# Mutating an antibody Fv against L-fucose mutarotase

Target, L-fucose mutarotase: MLKGIHPALSPELLKTLAEMGHGDEIVLADAHFPAHSLHKNVIRADGISIDILLEAITPLFEFDAYVDAPLLMMKAVEGDSLDPNVETRYLNAIESAVGFTPNLTCLERFDFYTRAKQAYAVVVSGEIAKYGNIIIKKGVTPIL

Starting Fv, numbered sequentially along each of VH and VL: VH: EVTLKESGPALVKPTQTLTLTCTFSGFSLSTDKVGLGWIRQPPGKALEWLANIYWVDIKFYNPSLKNRLTISKDTSKNQVVLTMTNMDPVDTATYYCARTKFLSFGVWGQGTMVTVSS VL: DIQMTQSPSSLSASVGDRVTITCLASEDIRARLAWYQQKPGKAPKLLIYAASDLESGVPSRFSGSGSGTDYTLTISSLQPEDFATYYCQQVKNNIYTFGGGTKVEIK

In silico complex, binder last:
């Protein structure tokens, strides 16, 4: 455990976050997401909810300023319902950690899976919410 | 105690540029990791959001007014400044600054009335 | 651009009445909604954020509910200090839109 580093951040996840460049994306996947089927670089964060991972990651993580929405989530498929509290729970975790709410867009299921395949890594969490996956796009870290 | 106070001209002529300053105390944008926004209200009408600025210098503008608005901050002075160009009589309103709360505005200034007329 | 339709535009009620105010969004805003109270000559006051979360210091007679496009502010037992104008506000992707307001008057 390192001073100033949230305990939810494993050494592997910290390494991955540091390796990511401007415009690289990382998927925080709910427990239902087929991560190992879709991606070669899977990091396990079993038992940790996505709101906790967001609280841990986003203070270390500049959001991409060159896109309309650096946050992407998945739409419910037709005929299914979405718990609106999942998204607000995630946005509240981010705002508590970084002090503003980045723009968020929802993708259709196939578009989300296509985007996730192109991500730098997929983090599998203990999040049990249906449609609880979120993609984050990294921006430029300012140096002062 | 948290306070916000709007200041600027009470009267502006058409085509002129309005500059409004929000001076705040009892909190810090960086320490408290919050933003400030500007909202206006024409007499007897509904509220209209103008712009937000956050401690990380991220800015958002009302799309219908984006070409007329500039928001900036001076954290050393605890101030946020809104500039609105090409003022018109329809821009006559009370202008409020407000501190952000999750998906909302939790603390408001008392507002300053700006009249745009010849 | 998301439009907020607030209804009714005005209502008359007596102290002790249950009052319900509705906001309809032009698209799903996923609970990104706040409610404000405004008295004449005063700044708005936040009542409810995130559709249903009560702001600190706001009486428990105020509650918010709804999802998708349909949201409701309820005052369970109207008090004399509750005669005011109420506004809803959505924020999707950091673009804020207010409803047209509901004036609550003494009957």
């Amino acid at each position: 455990m390192l001073k100033g580093i949230h305990p939810a951040l494993s050494p592997e996840l910290l390494k991955t976050l540091a390796e990511m460049g401007h415009g690289d994306e990382i998927v925080l996947a709910d427990a239902h997401f087929p991560a190992h089927s879709l991606h070669k670089n899977v990091i396990r964060a079993d038992g940790i909810s996505i709101d906790i991972l967001l609280e841990a990651i986003t203070p270390l993580f500049e959001f991409d300023a060159y896109v309309d929405a650096p946050l992407l989530m998945m739409k419910a498929v037709e005929g299914d319902s979405l718990d609106p509290n999942v998204e607000t729970r995630y946005l509240n975790a981010i705002e508590s950690a970084v002090g503003f709410t980045p723009n968020l867009t929802c993708l259709e299921r196939f578009d989300f899976y296509t985007r996730a395949k192109q991500a730098y890594a997929v983090v599998v969490s203990g999040e049990i919410a249906k449609y609880g996956n979120i993609i984050i796009k990294k921006g430029v870290t300012p140096i002062l | 105690e948290v306070t916000l106070k709007e200041s600027g001209p009470a009267l502006v002529k058409p085509t002129q540029t309005l500059t409004l300053t929000c001076t705040f105390s009892g909190f810090s944008l960086s320490t408290d990791k919050v933003g400030l926004g500007w909202i206006r209200q024409p007499p007897g009408k509904a509220l209209e959001w103008l712009a937000n600025i956050y401690w990380v210098d991220i800015k958002f503008y009302n799309p219908s007014l984006k070409n007329r608005l500039t928001i900036s901050k001076d954290t050393s002075k605890n101030q946020v400044v809104l500039t609105m160009t090409n003022m018109d009589p329809v821009d006559t309103a009370t202008y409020y600054c407000a501190r952000t709360k999750f998906l909302s505005f939790g603390v408001w200034g008392q507002g300053t009335m700006v009249t745009v007329s010849s | 651009d998301i439009q907020m339709t607030q209804s009714p535009s005005s209502l008359s009620a007596s102290v002790g009445d249950r009052v319900t105010i509705t906001c309809l969004a032009s698209e799903d805003i996923r609970a990104r909604l706040a409610w404000y109270q405004q008295k004449p000559g005063k700044a708005p006051k936040l009542l409810i954020y995130a559709a249903s979360d009560l702001e600190s210091g706001v009486p428990s007679r105020f509650s918010g509910s709804g999802s998708g496009t349909d949201y409701t502010l309820t005052i369970s037992s109207l008090q004399p200090e509750d005669f005011a104008t109420y506004y809803c506000q959505q924020v999707k992707n950091n673009i804020y839109t207010f409803g047209g307001g509901t004036k609550v008057e003494i009957k």

All structures and effects on binding here are computed predictions, not measurements.

## Design 1

Problem: Classify VH Lys33 to His plus VH Trp55 to Tyr as affinity-enhancing, affinity-reducing or neutral.

Solution: Predicted to be strongly affinity-reducing. Originally, VH Lys33 and Trp55 hydrogen-bond to the target backbone at Ala97 and Val98, respectively. The variant cannot be placed reliably, and neither mutation can be blamed alone. The starting Fv remains the parent.

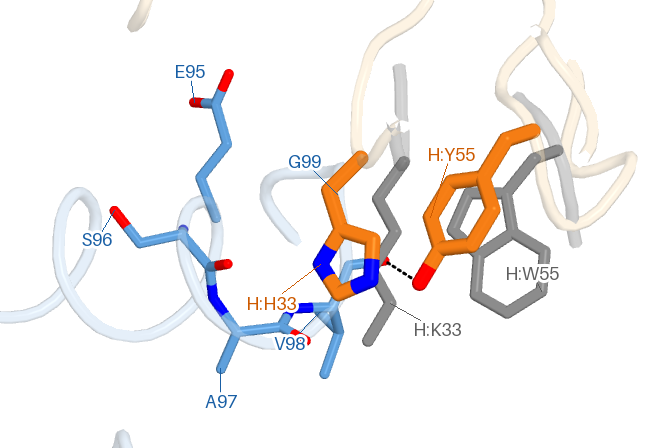
VH Lys33 to His and Trp55 to Tyr, with old side chains gray, new ones orange and target Glu95 through Gly99 blue. Only one of the repeated predictions is pictured each time, with dashes for its possible hydrogen bonds; the text goes by what most predictions agree on, which may be fewer bonds.

## Design 2

Problem: Does VH Phe60 to Tyr give better affinity than the parent has?

Solution: No, predicted affinity is about equal. This CDR-H2 phenylalanine makes no consistent contact, and tyrosine only grazes target Phe100 and Thr101, so its hydroxyl seems to add little. The parent stays.

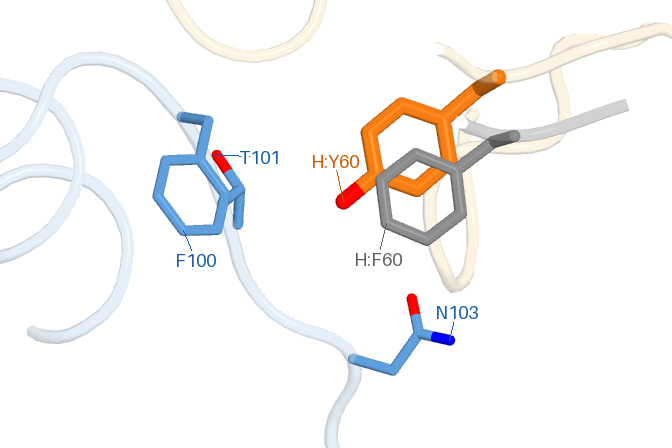
VH Phe60 to Tyr, with target Phe100, Thr101 and Asn103.

## Design 3

Problem: Is the VH Val56 to Ile variant a stronger or weaker binder than the parent?

Solution: Neither, it is modelled about on par. Both residues rest against target Phe100, suggesting that valine already supplies enough hydrophobic surface. Valine stays.

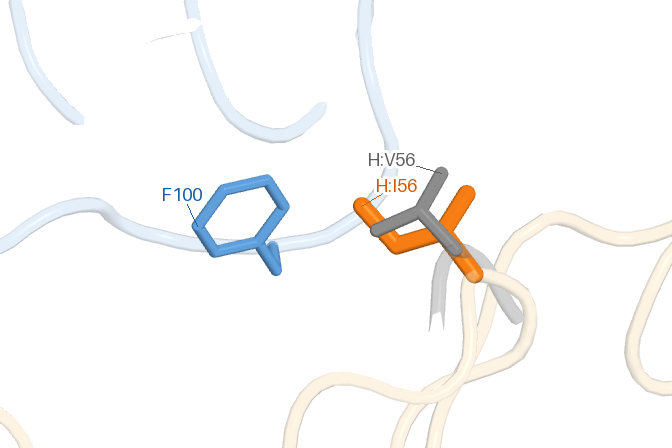
VH Val56 to Ile, with target Phe100.

## Design 4

Problem: Would adopting VH Ile58 to Tyr plus VL Asn94 to His improve our hit?

Solution: No, the predicted change is lateral. Tyrosine keeps isoleucine's contact with target Phe100, reaches Asp64 through Tyr66 and hydrogen-bonds to the Phe63 backbone. VL His94 retains the bond to target Thr101 but loses that to Asn103, while VL Asn93 loses its bond to target Leu104. Gains and losses may cancel, and neither mutation is kept.

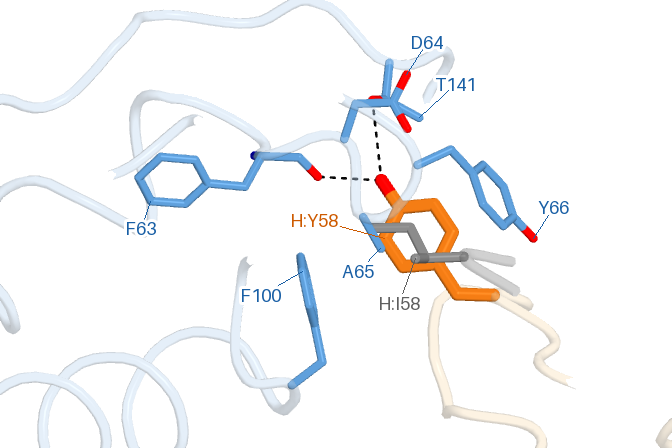
VH Ile58 to Tyr, with target Phe63 through Tyr66 and Phe100.

## Design 5

Problem: Does VL Ala31 to Gly undermine what the parent does well?

Solution: No, it is predicted to keep pace. This CDR-L1 alanine only brushes target Thr88, and glycine skims Pro84 and Thr88, so the methyl group probably contributes little. Alanine stays.

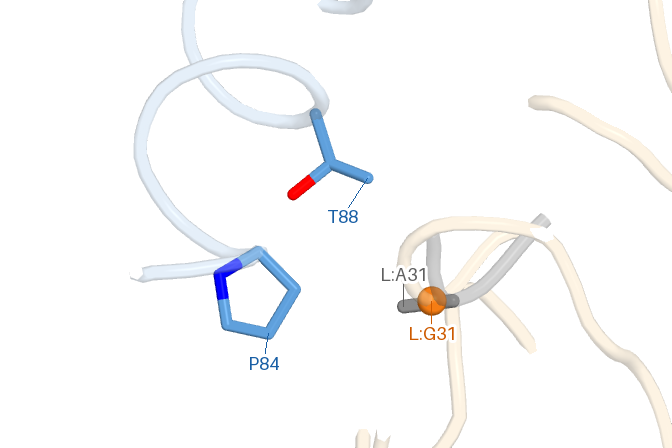
VL Ala31 to Gly, with target Pro84 and Thr88.

## Design 6

Problem: Classify VH Phe102 to Lys plus VH Ser104 to Ala as affinity-enhancing, affinity-reducing or neutral.

Solution: Sharply affinity-reducing, by prediction. In CDR-H3, Phe102 lies against target helix residues Thr88, Leu91, Asn92 and Glu95, while VH Ser104 has no lasting contact. The variant has no dependable binding geometry. Trading an aromatic ring for a charge is a plausible cause, though not isolated here. Both mutations are dropped.

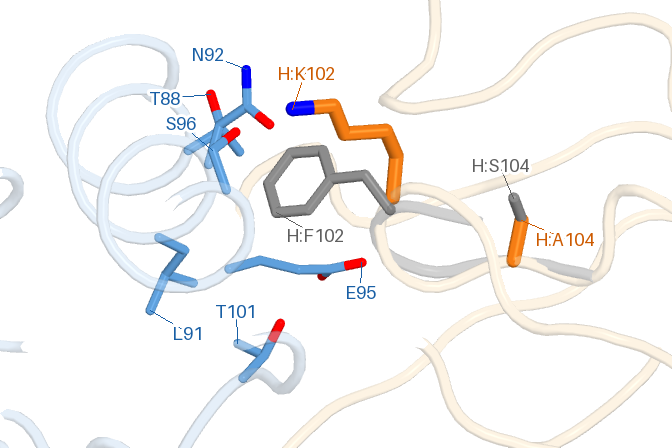
VH Phe102 to Lys and Ser104 to Ala, overlaid on the parent's pose, with target Thr88, Leu91, Asn92 and Glu95.

## Design 7

Problem: Does VH Trp55 to Ser give better affinity than the parent has?

Solution: Yes, predicted affinity is better. Serine gives up tryptophan's hydrogen bond to target Val98 and its contact with Gly99. However, VH Lys33 now settles against target Ala97 and Gly99, and VL Arg30 against target Cys106. Removing bulk may let other residues seat better. This design becomes the parent.

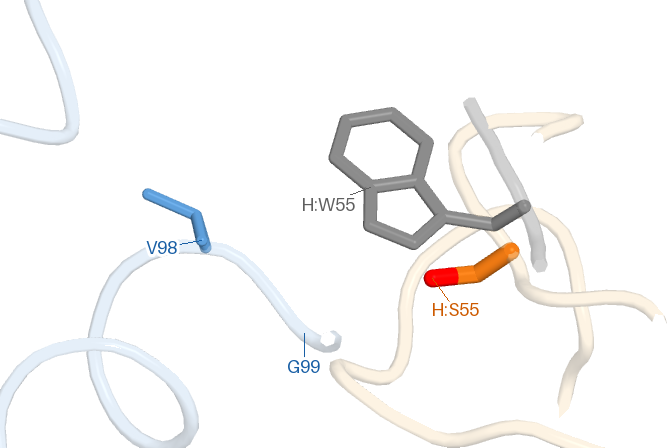
VH Trp55 to Ser, with target Val98 and Gly99.

## Design 8

Problem: Is the VH Phe102 to Met variant a stronger or weaker binder than the parent?

Solution: It is predicted to be weaker. Of the ring's contacts along the target helix, methionine retains only Asn92. VH Leu103 picks up target Leu91, Glu95 and Thr101, apparently without making up for the broad aromatic face. Phenylalanine stays.

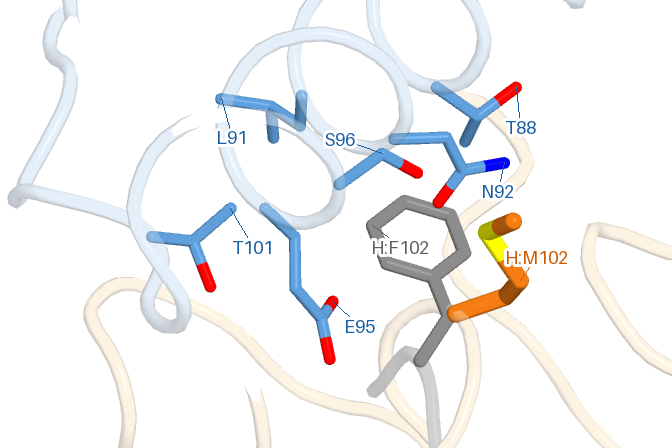
VH Phe102 to Met, with target Thr88, Leu91, Asn92 and Glu95.

## Design 9

Problem: Would adopting VH Phe60 to Tyr plus VH Phe102 to Gln improve our hit?

Solution: No, a large setback is predicted. Tyrosine exchanges contact with target Phe100 for a hydrogen bond to the Thr101 backbone. Glutamine, like methionine, keeps only target Asn92. Lost helix coverage is the likelier cause, although the mutations are not separated here. Neither is kept.

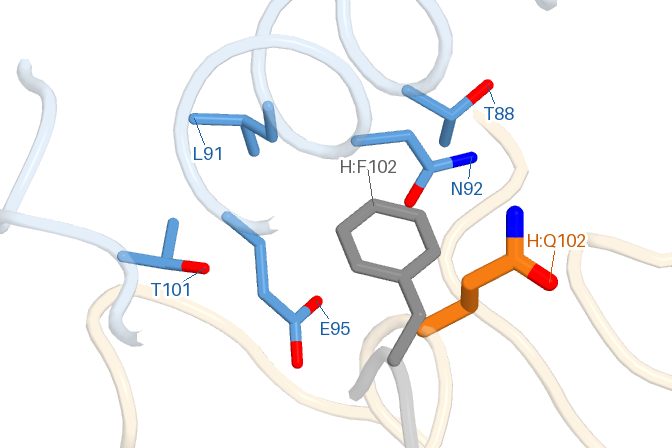
VH Phe102 to Gln, with target Thr88, Leu91, Asn92 and Glu95.

## Design 10

Problem: Does VL Ala31 to Leu undermine what the parent does well?

Solution: No, it is predicted to build on it. Where alanine skims the target helix, the longer leucine nestles against Pro84 and Asn85. In this background, that may outweigh VH Lys33 losing its bond to target Ala97 and contact with Gly99, and VH Phe60 easing off target Phe100. This design becomes the parent.

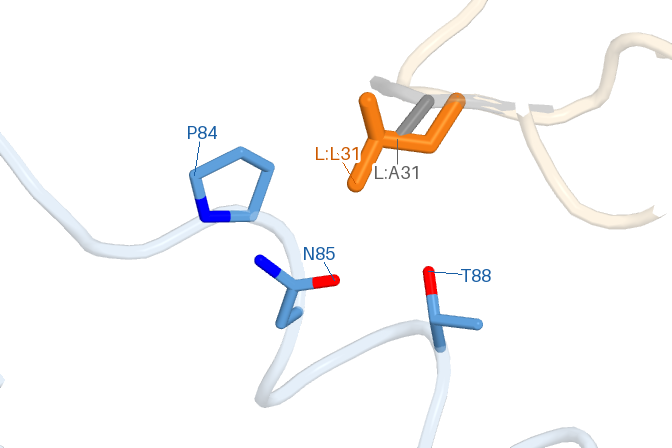
VL Ala31 to Leu, with target Pro84, Asn85 and Thr88.

## Design 11

Problem: Classify VH Phe60 to Tyr plus VL Arg32 to Lys as affinity-enhancing, affinity-reducing or neutral.

Solution: Predicted to be affinity-enhancing. Lysine preserves arginine's salt bridge to target Glu87, and tyrosine, like phenylalanine, makes only glancing contact. VH Lys33 regains its bond to target Ala97, and VL Asn93 replaces VL Arg30 in bonding to the target Leu104 backbone. The interface may settle better, but neither mutation earns sole credit. Both enter the parent.

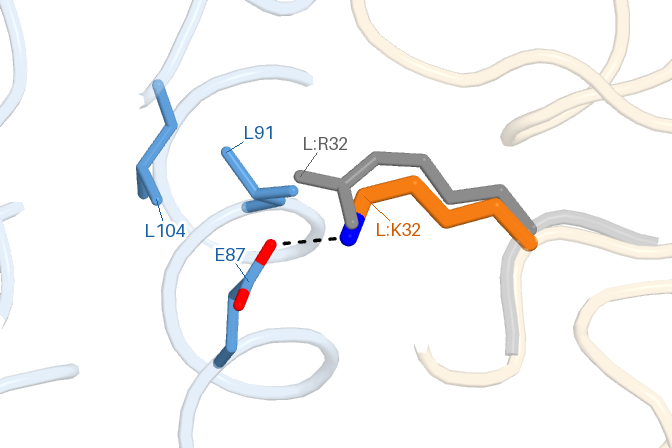
VL Arg32 to Lys, with target Glu87, Leu91 and Leu104.

## Design 12

Problem: Does VL Lys32 to Tyr give better affinity than the parent has?

Solution: No, predicted affinity is far poorer. Tyrosine hydrogen-bonds to target Glu87 and lies against it, Thr88 and Leu91, but the salt bridge is gone. Charge pairing appears to matter more here than added surface. Lysine stays.

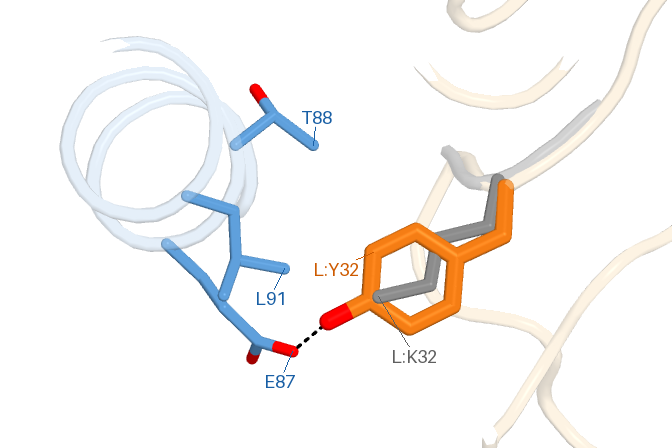
VL Lys32 to Tyr, with target Glu87, Thr88 and Leu91.

## Design 13

Problem: Is the VL Leu31 to Ala variant a stronger or weaker binder than the parent?

Solution: Neither, it is computed to be about on par. Contact with target Pro84 and Asn85 fades, while VL Lys32 gains close contact with target Glu87, perhaps compensating. Leucine's earlier advantage thus seems to depend on its surroundings. The parent keeps leucine.

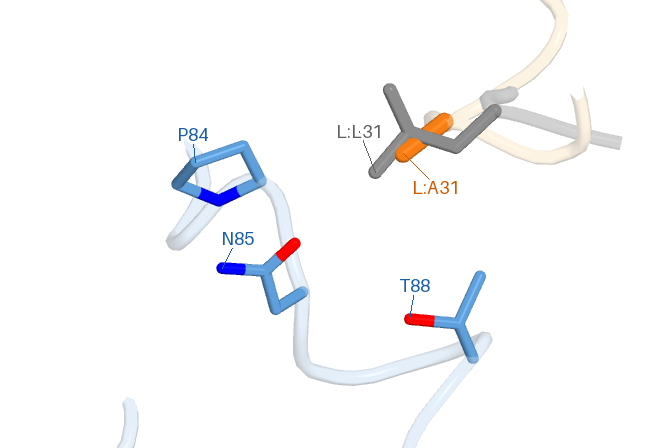
VL Leu31 to Ala, with target Pro84, Asn85 and Thr88.

## Design 14

Problem: Would adopting VH Tyr54 to Glu improve our hit?

Solution: No, it is a major predicted setback. Like tyrosine, glutamate contacts target Phe100, but it brings a negative charge close to target Glu95. VH Phe102 also loses its snug fit against target Thr88, Leu91 and Glu95, although its backbone gains a hydrogen bond to Glu95. Repulsion probably disturbs this patch. Tyrosine stays.

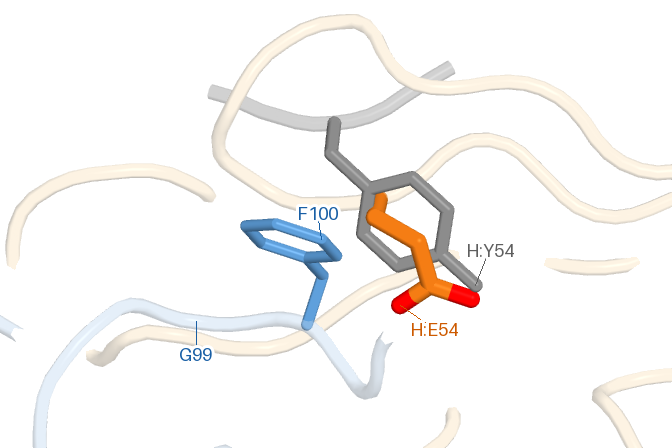
VH Tyr54 to Glu, with target Gly99 and Phe100.

## What the target wants

The best overall is design 11, predicted to bind far better than the starting Fv. It carries VH Trp55 to Ser, VH Phe60 to Tyr, VL Ala31 to Leu and VL Arg32 to Lys.

Final sequence: VH: EVTLKESGPALVKPTQTLTLTCTFSGFSLSTDKVGLGWIRQPPGKALEWLANIYSVDIKYYNPSLKNRLTISKDTSKNQVVLTMTNMDPVDTATYYCARTKFLSFGVWGQGTMVTVSS VL: DIQMTQSPSSLSASVGDRVTITCLASEDIRLKLAWYQQKPGKAPKLLIYAASDLESGVPSRFSGSGSGTDYTLTISSLQPEDFATYYCQQVKNNIYTFGGGTKVEIK

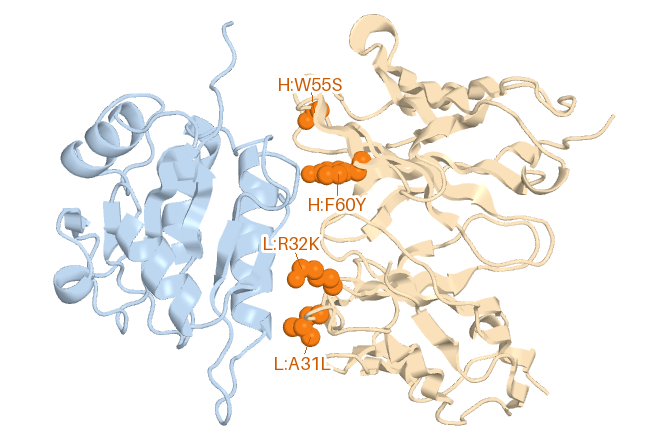
The final complex, with the target pale blue, the binder pale orange and mutated side chains as orange spheres.

Along the target helix, the predictions favor an aromatic ring at VH 102 and a positive charge at VL 32, which joins VL Arg30 in pairing with target Glu87. Leucine at VL 31 can help, depending on context.

At the adjoining loop, the favored design surrounds target Phe100 with the aromatic and aliphatic side chains of VH Tyr54, Val56 and Ile58, with a small serine preferred to tryptophan at VH 55. The polar VH Lys33, VL Asn93 and VL Asn94 supply hydrogen bonds to the target backbone.

The predictions argue against flexible or polar replacements for VH Phe102, an acidic residue at VH 54, and trading the VL 32 salt bridge for more contact surface.